# Design review: a helical minibinder against MoaB

The binder covers a surface made of a strand, the loop leading into it and parts of two helices, where hydrophobic side chains lie among charged ones and exposed backbone. This surface belongs to the molybdenum cofactor biosynthesis protein MoaB from Methanobrevibacter.

Target sequence: MKSETTEKHKKLSSTDITCGVITLSDSITTNEDDLSGQYLADETSKRYTLKSKIIIPDDREALIKTIKEMVDEDIDVILTTGGTGLDSRDITVETVEELFDKKIEGFGEIFRHQSFLEIGSGALISRATAGVYKKTVIFSMPGSPNAVKTASNIIIDEFPHLVFHAKK

Starting binder, 74 residues: MTEKELKEAIDEFERKANFYLQNFGTYYGEAIKILKSGDSSEEAIKKLIQNLIEMIENTIKFIKVIIDFIEAIS

The predicted pose of the binder on its target:
């Protein structure tokens, strides 16, 4: 897409970045109950185009297939929330890392650093990861409202740069 | 068609149908928010039209999912 700054253009969005949001939860089934997924949807839609918002159970196959559908829809950035704990049902980190062509190691490092500043040693279990799958950038983060706020603050401004490199 | 093949076709149908139906619901919800806001600015109308277009696109894809399922079981 073009890059221009010539005038009163694009107050709603300065880029044509499309986003998808996936909430993994066995207990959340409606958007009204999905505080974290809705937060991500709201934040991404301020700057970018939200193209898909899906709630799925904590299930490896459901996650893989949902990511694949979003990639087939040419979604540039996928944000997942939930399923990152240490429970046997927490499969998100392992699942997405199997898909990655390249891992973005810095996201998890920065996320845990910020989490440590906020909650101290509780950050030991703050599992977050990011990477590139085909031409799509994927960020996976814990399901709490605080976690998605922290992650969003780290990443929201970086989408155009990351997507530019992922598409090369 | 075997019982296993039918189960696989049903599972695929459910997955793809759910994907496009949830997307439709998201765009519908956004469209309704704009309509209820009373905002008639050029920006609001452009956003409304975009959401309506996405609803149409997801409907077309949902119809294709149904057609593919019918073909799979026939």
């Amino acid at each position: 897409m073009k890059s221009e700054t010539t005038e009163k253009h694009k107050k709603l969005s300065s880029t044509d970045i499309t986003c998808g949001v996936i909430t993994l939860s066995d207990s959340i089934t409606t958007n009204e109950d999905d505080l974290s997924g809705q937060y991500l949807a709201d934040e991404t839609s301020k700057r970018y185009t939200l193209k898909s918002k899906i709630i799925i159970p904590d299930d490896r196959e459901a996650l893989i297939k949902t990511i694949k559908e979003m990639v087939d829809e040419d979604i540039d950035v996928i944000l997942t929330t939930g399923g990152t704990g240490l429970d046997s049902r927490d499969i998100t980190v392992e699942t997405v890392e199997e898909l990655f062509d390249k891992k973005i190691e810095g996201f998890g490092e920065i996320f845990r650093h910020q989490s440590f500043l906020e909650i101290g040693s509780g950050a030991l279990i703050s599992r977050a990861t990011a990477g590139v799958y085909k031409k799509t950038v994927i960020f996976s983060m814990p399901g709490s409202p605080n976690a998605v706020k922290t992650a969003s603050n780290i990443i929201i401004d970086e989408f155009p740069h990351l997507v530019f490199h992922a598409k090369k | 068609m075997t019982e296993k093949e039918l189960k696989e076709a049903i599972d695929e149908f459910e997955r793809k149908a759910n994907f496009y139906l949830q997307n439709f619901g998201t765009y519908y919800g956004e469209a309704i928010k704009i309509l209820k806001s009373g905002d008639s600015s050029e920006e609001a109308i452009k956003k409304l039209i975009q959401n309506l277009i996405e609803m149409i696109e997801n409907t077309i894809k949902f119809i294709k999912v149904i057609i593919d399922f019918i073909e799979a079981i026939s």

All structures, and the direction of every change in binding, come from computation and have not been checked by experiment.

The starting design, which is the initial running best, meets the target mainly through helix 1. Binder Arg15, Lys16 and Tyr20 face the target helix bearing Lys65, Glu69 and Glu73, while binder Gln22, Asn23 and Tyr27 follow the strand and loop. Between these groups, binder Phe19 touches both helix and strand. From helix 2, binder Lys61 forms a salt bridge with target Glu73.

## 1. F19H

F19H is predicted to bind worse than the starting design. On binder helix 1, Phe19 rests against target Ile54, Glu69 and Met70. The histidine mutant has no reliable pose, so its contacts are unknown. Histidine keeps a ring but is smaller and more polar, probably a poorer match for isoleucine and methionine. Phe19 stays.

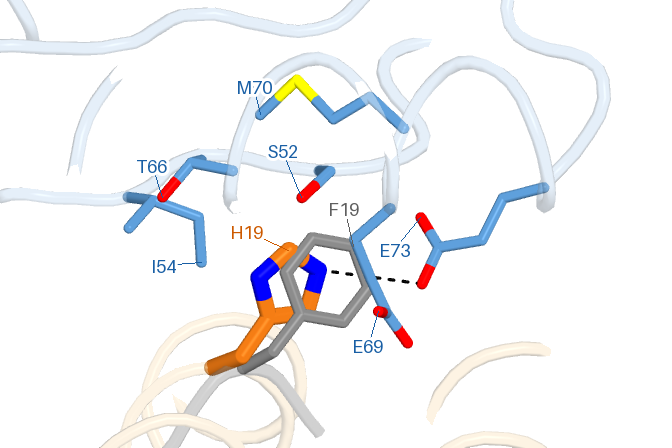
F19H, with the old side chain in gray, the new one in orange, and target residues including Ile54, Glu69 and Met70 in blue. Here and below, any dashes link polar atoms that lie close in one sampled model; the text goes by what most predictions agree on, which may be fewer bonds.

## 2. K16Y

The calculation disfavors K16Y relative to the starting design. Lys16, on binder helix 1, forms a salt bridge with target Glu69, which a neutral tyrosine cannot do. Losing that charge pair is a plausible cause, although the mutant cannot be placed on the target with confidence. The mutation is dropped.

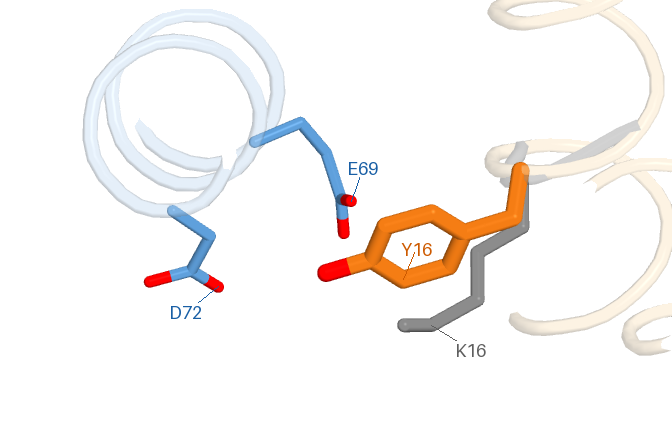
K16Y, laid onto the earlier design's pose, with target Glu69 and Asp72.

## 3. Q22M

With Q22M, predicted affinity decreases. Binder Gln22 does two jobs from helix 1: it lies against target Ile54 and hydrogen-bonds to the backbone of Ile55. Methionine has a similar length but lacks the amide, which suggests that the hydrogen bond matters. The mutant's pose is too uncertain to confirm this, and the running best is unchanged.

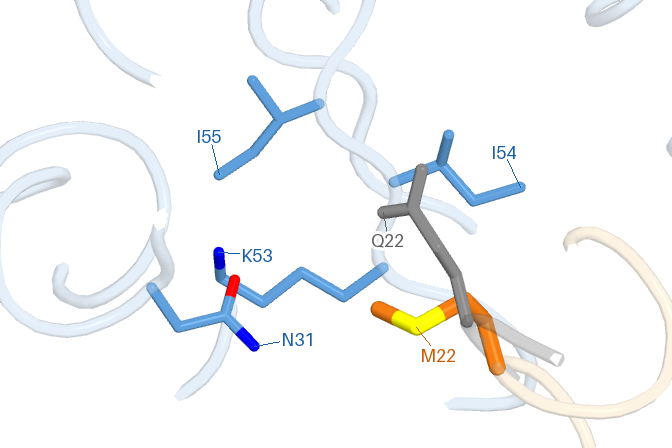
Q22M beside target Lys53, Ile54 and Ile55.

## 4. F19R

F19R is expected to be a weaker binder than the starting design. It puts a flexible, charged side chain where the binder's phenyl ring meets target Ile54, Glu69 and Met70. No dependable pose emerges, but arginine is likely to cover the nonpolar part of this patch less well. Phe19 is again retained.

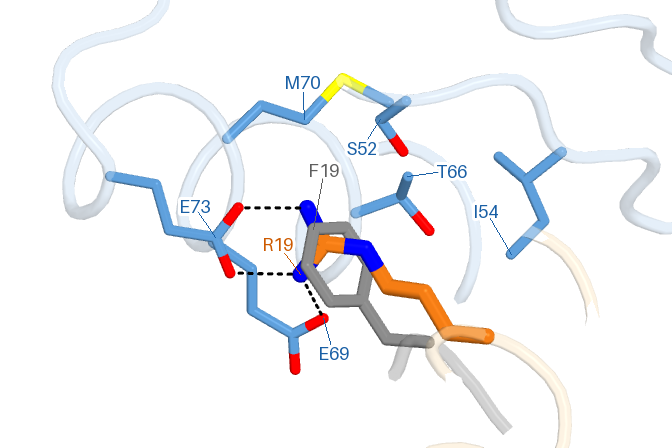
F19R with target Ile54, Thr66, Glu69, Met70 and Glu73.

## 5. Q22F/T26D

The double mutant Q22F/T26D is predicted to bind worse. On binder helix 1, it removes the Gln22 amide that bonds to the backbone of target Ile55. It also puts a negative charge in place of binder Thr26, which only grazes target Leu50 and Lys53. Either change could be costly, and with no trustworthy pose or matching single mutants, their effects cannot be separated. Neither is kept.

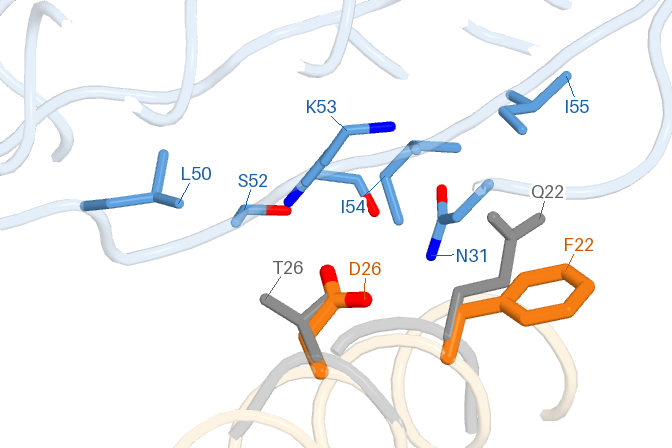
Q22F/T26D, laid onto the earlier design's pose, with target Leu50, Lys53, Ile54 and Ile55.

## 6. R15F

R15F is predicted to bind far better than the starting design. Arg15, on binder helix 1, makes a salt bridge with target Glu69 but also presses close to the like charge of Lys65. Phenylalanine lies against target Lys65, Thr66 and Glu69. It probably relieves the repulsion while covering the carbon-rich parts of those side chains, a trade that appears to be worth more than the salt bridge.

Elsewhere, binder Lys16 and Tyr20 gain packing against target Glu69 and Glu73, respectively, and binder Glu57 pairs with target Lys51. This mutant becomes the running best.

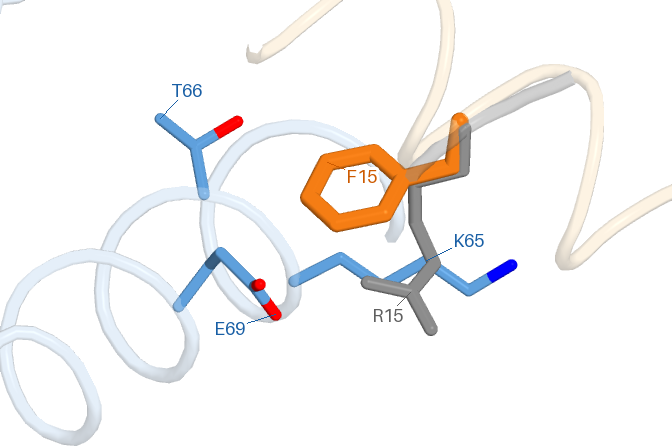
R15F with target Lys65, Thr66 and Glu69.

## 7. F15N/Y20K

Predicted affinity decreases sharply with F15N/Y20K. Binder Asn15 still touches target Lys65 but loses the ring's contacts with Thr66 and Glu69. Binder Tyr20 packs against and hydrogen-bonds to target Glu69 and Glu73, whereas lysine offers only a salt bridge to Glu73.

Hydrogen bonds to the backbone of target Leu50 and Lys53 also disappear. New contacts, including a salt bridge from binder Lys33 to target Asp42, apparently do not compensate. Reduced coverage of the target helix is a reasonable explanation, but neither mutation can be blamed alone. The R15F design remains the running best.

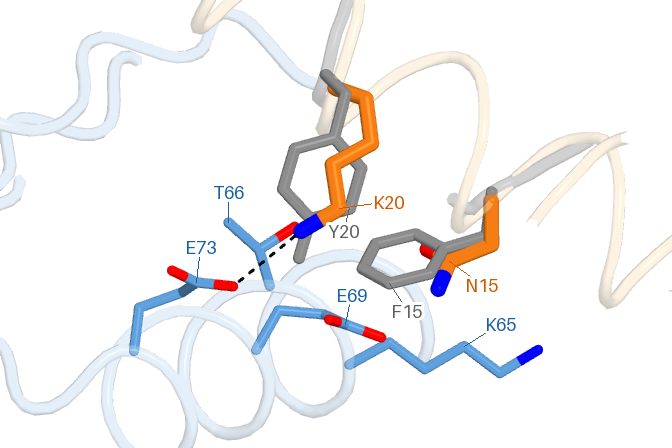
F15N/Y20K with target Lys65, Thr66, Glu69 and Glu73.

## 8. F19N

F19N is strongly disfavored by the calculation. In the running best, binder Phe19 spans target Ile54, Thr66, Glu69 and Met70. A short, polar asparagine seems unable to bridge strand and helix in this way, though the prediction gives no firm pose to inspect. The mutation is discarded.

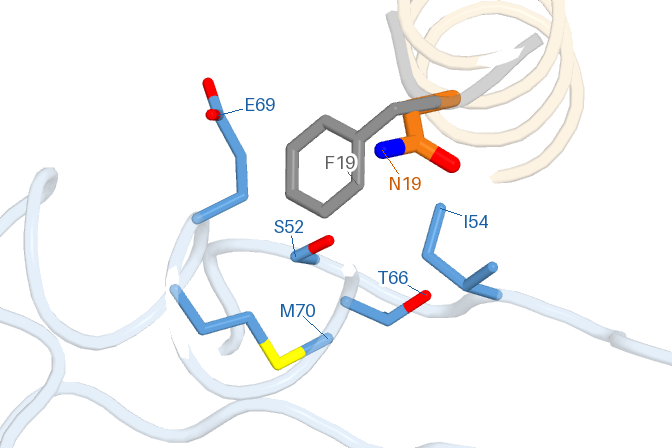
F19N among target Ile54, Thr66, Glu69 and Met70.

## 9. Y20R/N23T

Y20R/N23T is expected to be a stronger binder than the running best. Binder Arg20 replaces the tyrosine's hydrogen bonds and packing with salt bridges to both target Glu69 and Glu73, an arrangement suited to its broad, positively charged tip. Binder Thr23 keeps the asparagine's hydrogen bond to target Ser52, but gives up its packing there and its bond to the Lys53 backbone.

Nearby, binder Phe19 gains contact with target Glu73, and binder Thr26 shifts its packing from target Lys53 to Leu50 and Ser52. Binder Tyr27 loses its hydrogen bonds to the loop backbone. The salt bridges may drive the gain, but the result belongs to the pair, and both mutations are carried forward.

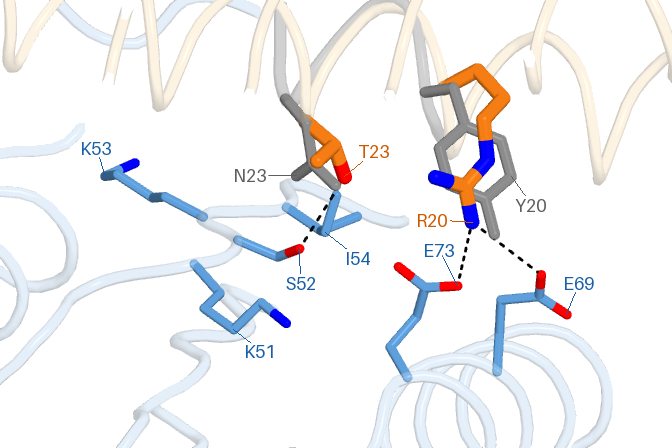
Y20R/N23T with target Ser52, Lys53, Glu69 and Glu73.

## 10. E54W

Predicted affinity increases with E54W. On binder helix 2, Glu54 has no lasting contact with the target, while tryptophan reaches Thr49 and Lys51 in the target loop. Its large ring probably helps by adding packing outside the helix 1 interface.

Binder Tyr27 regains its hydrogen bond to the backbone of target Lys51, and binder Glu30 gains one to target Ser45, although binder Phe15 loses touch with target Glu69. E54W joins the running best.

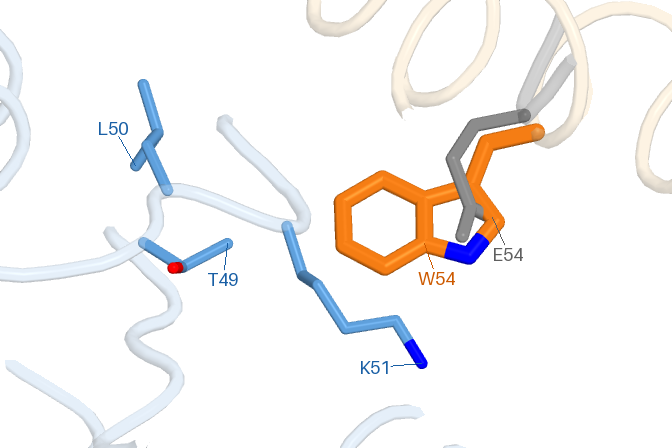
E54W beside target Thr49, Leu50 and Lys51.

## 11. T23S

T23S leaves predicted affinity essentially unchanged. Both threonine and serine hydrogen-bond from binder helix 1 to target Ser52, so the threonine methyl group appears to add little. The running best keeps Thr23.

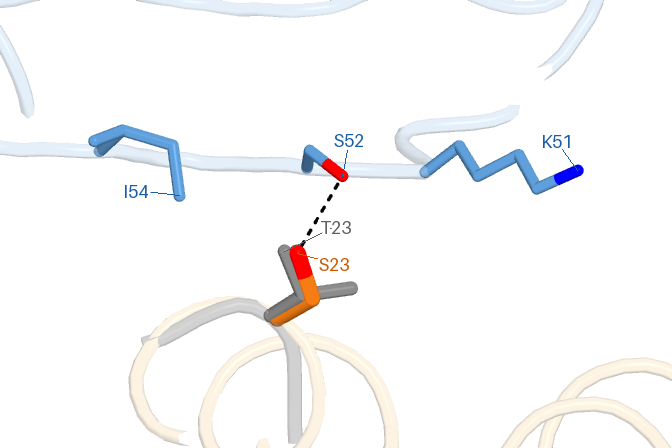
T23S with target Lys51, Ser52 and Ile54.

## 12. F19R

Made in the current running best, F19R is predicted to bind far worse. Binder Phe19 now contacts target Ile54, Thr66, Glu69, Met70 and Glu73. Arginine keeps the Ile54 contact and forms salt bridges with both glutamates, but leaves Thr66 and Met70.

Meanwhile, binder Lys16 and Arg20 lose their salt bridges to target Glu69, and binder Phe15 parts from target Thr66. The new charge seems to compete for partners that are already engaged, while giving up nonpolar packing. It is not retained.

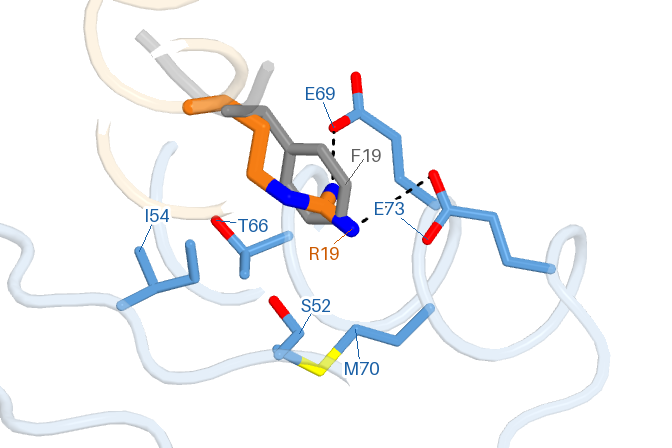
F19R among target Ile54, Thr66, Glu69, Met70 and Glu73.

## 13. T26H

The calculation heavily disfavors T26H. On binder helix 1, Thr26 sits against target Leu50 and Ser52 and hydrogen-bonds to the backbone of Lys53. Histidine engages only target Leu50, through packing and a backbone hydrogen bond.

Binder Glu30 also loses its contacts with target Ser45 and Leu50, and binder Phe19 no longer reaches target Glu73. These wider losses suggest that the bulkier ring disturbs how the helix sits along the strand. Thr26 stays.

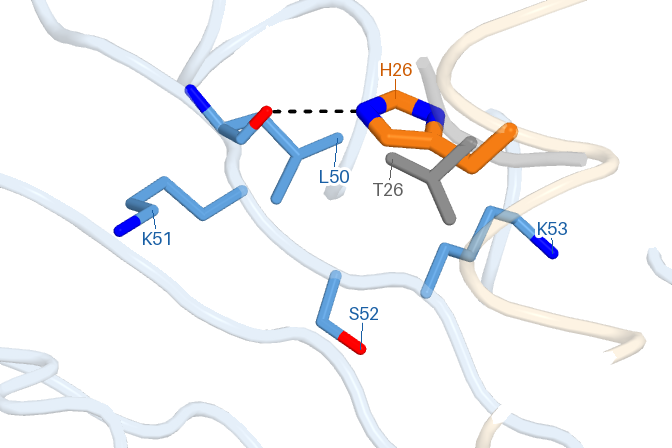
T26H with target Leu50, Lys51, Ser52 and Lys53.

## 14. R20H

R20H is expected to be a weaker binder. Binder Arg20 pairs with target Glu69 and Glu73, whereas the shorter, mostly neutral histidine only brushes Glu69. The contact between binder Phe19 and target Glu73 is lost too. This single mutation supports a role for reach and positive charge at binder position 20, and the arginine is kept.

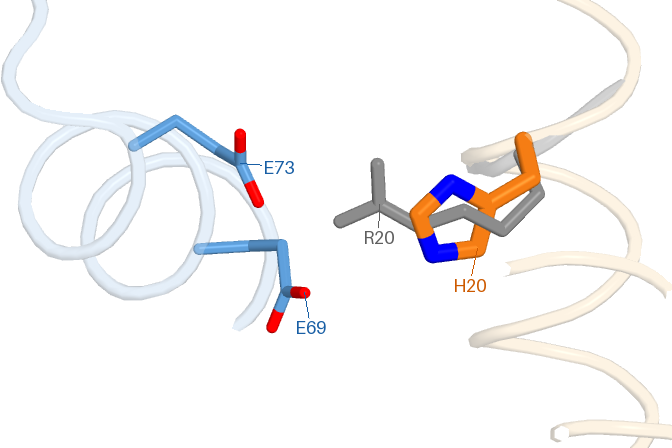
R20H beside target Glu69 and Glu73.

## 15. Y27R

Y27R is predicted to bind about as well as the running best. At this site on binder helix 1, both side chains lie against target Lys51 and hydrogen-bond to its backbone. Arginine adds a salt bridge to target Glu73 but brings its charge close to that of Lys51, which also gains a contact with binder Thr26. The gains and the repulsion may roughly cancel. Tyr27 remains.

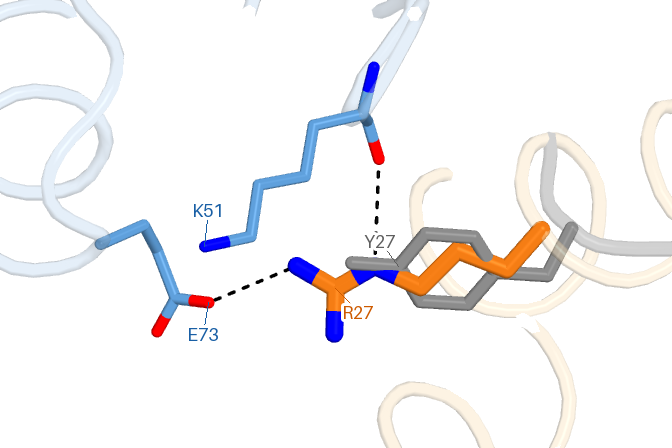
Y27R with target Lys51 and Glu73.

## 16. F19I

With F19I, predicted affinity decreases greatly. Of the target residues that binder Phe19 covers, isoleucine touches only Ile54. Binder Phe15 also loses contact with target Thr66, and binder Lys16 loses its salt bridge to target Glu69. Hydrophobicity alone therefore seems insufficient, and the site probably needs the reach and flat face of the phenyl ring. The running best is unchanged.

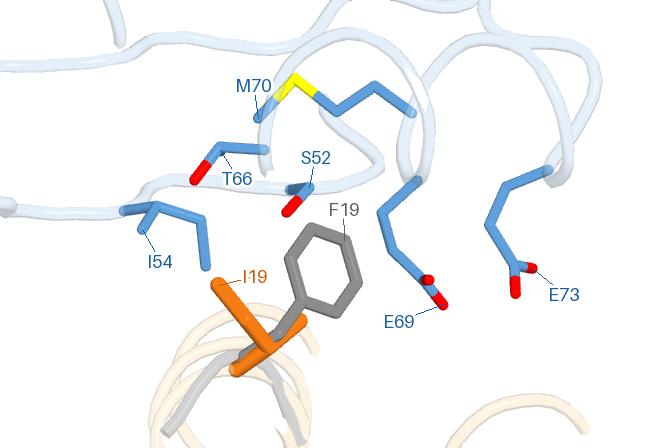
F19I with target Ile54, Thr66, Glu69, Met70 and Glu73.

## The best design and what the target favors

The best of the series is mutant 10, which carries R15F/Y20R/N23T/E54W. It is predicted to bind far better than the starting design, and its interface is modelled with confidence.

Final sequence: MTEKELKEAIDEFEFKANFRLQTFGTYYGEAIKILKSGDSSEEAIKKLIQNLIWMIENTIKFIKVIIDFIEAIS

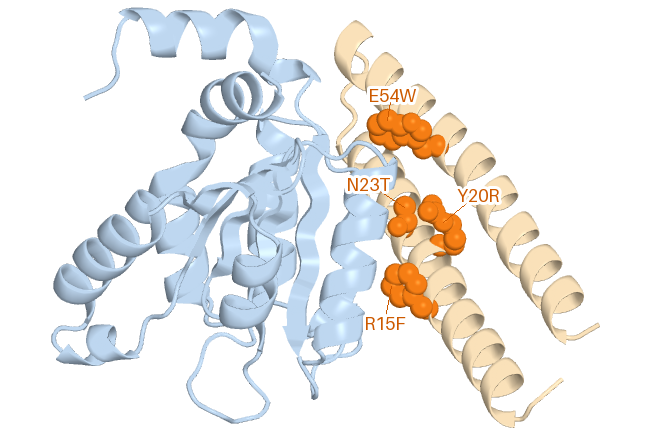
The whole final complex, with the target in pale blue, the binder in pale orange and the side chains that differ from the start as orange spheres.

The predictions favor an interface built around phenylalanines at binder positions 15 and 19. Phe15 covers target Lys65 and Thr66 without bringing a like charge. Phe19 links the target's strand and helix, and histidine, asparagine, arginine and isoleucine are all disfavored in its place. Around these rings, long, positively charged side chains suit target Glu69 and Glu73, as binder Lys16 and Arg20 illustrate. Binder Lys61 also pairs with Glu73, though no mutant tests it.

Along the target strand, the calculation favors keeping the binder's hydrogen-bonding side chains: glutamine at 22, threonine or serine at 23, and a compact threonine at 26. At the target loop, it favors tryptophan at binder position 54 and accepts either tyrosine or arginine at 27. The changes it argues against are replacing either phenyl ring with a smaller or charged group, trading the amide at 22 for a nonpolar side chain, putting histidine at 26, and removing the charge from Lys16 or Arg20.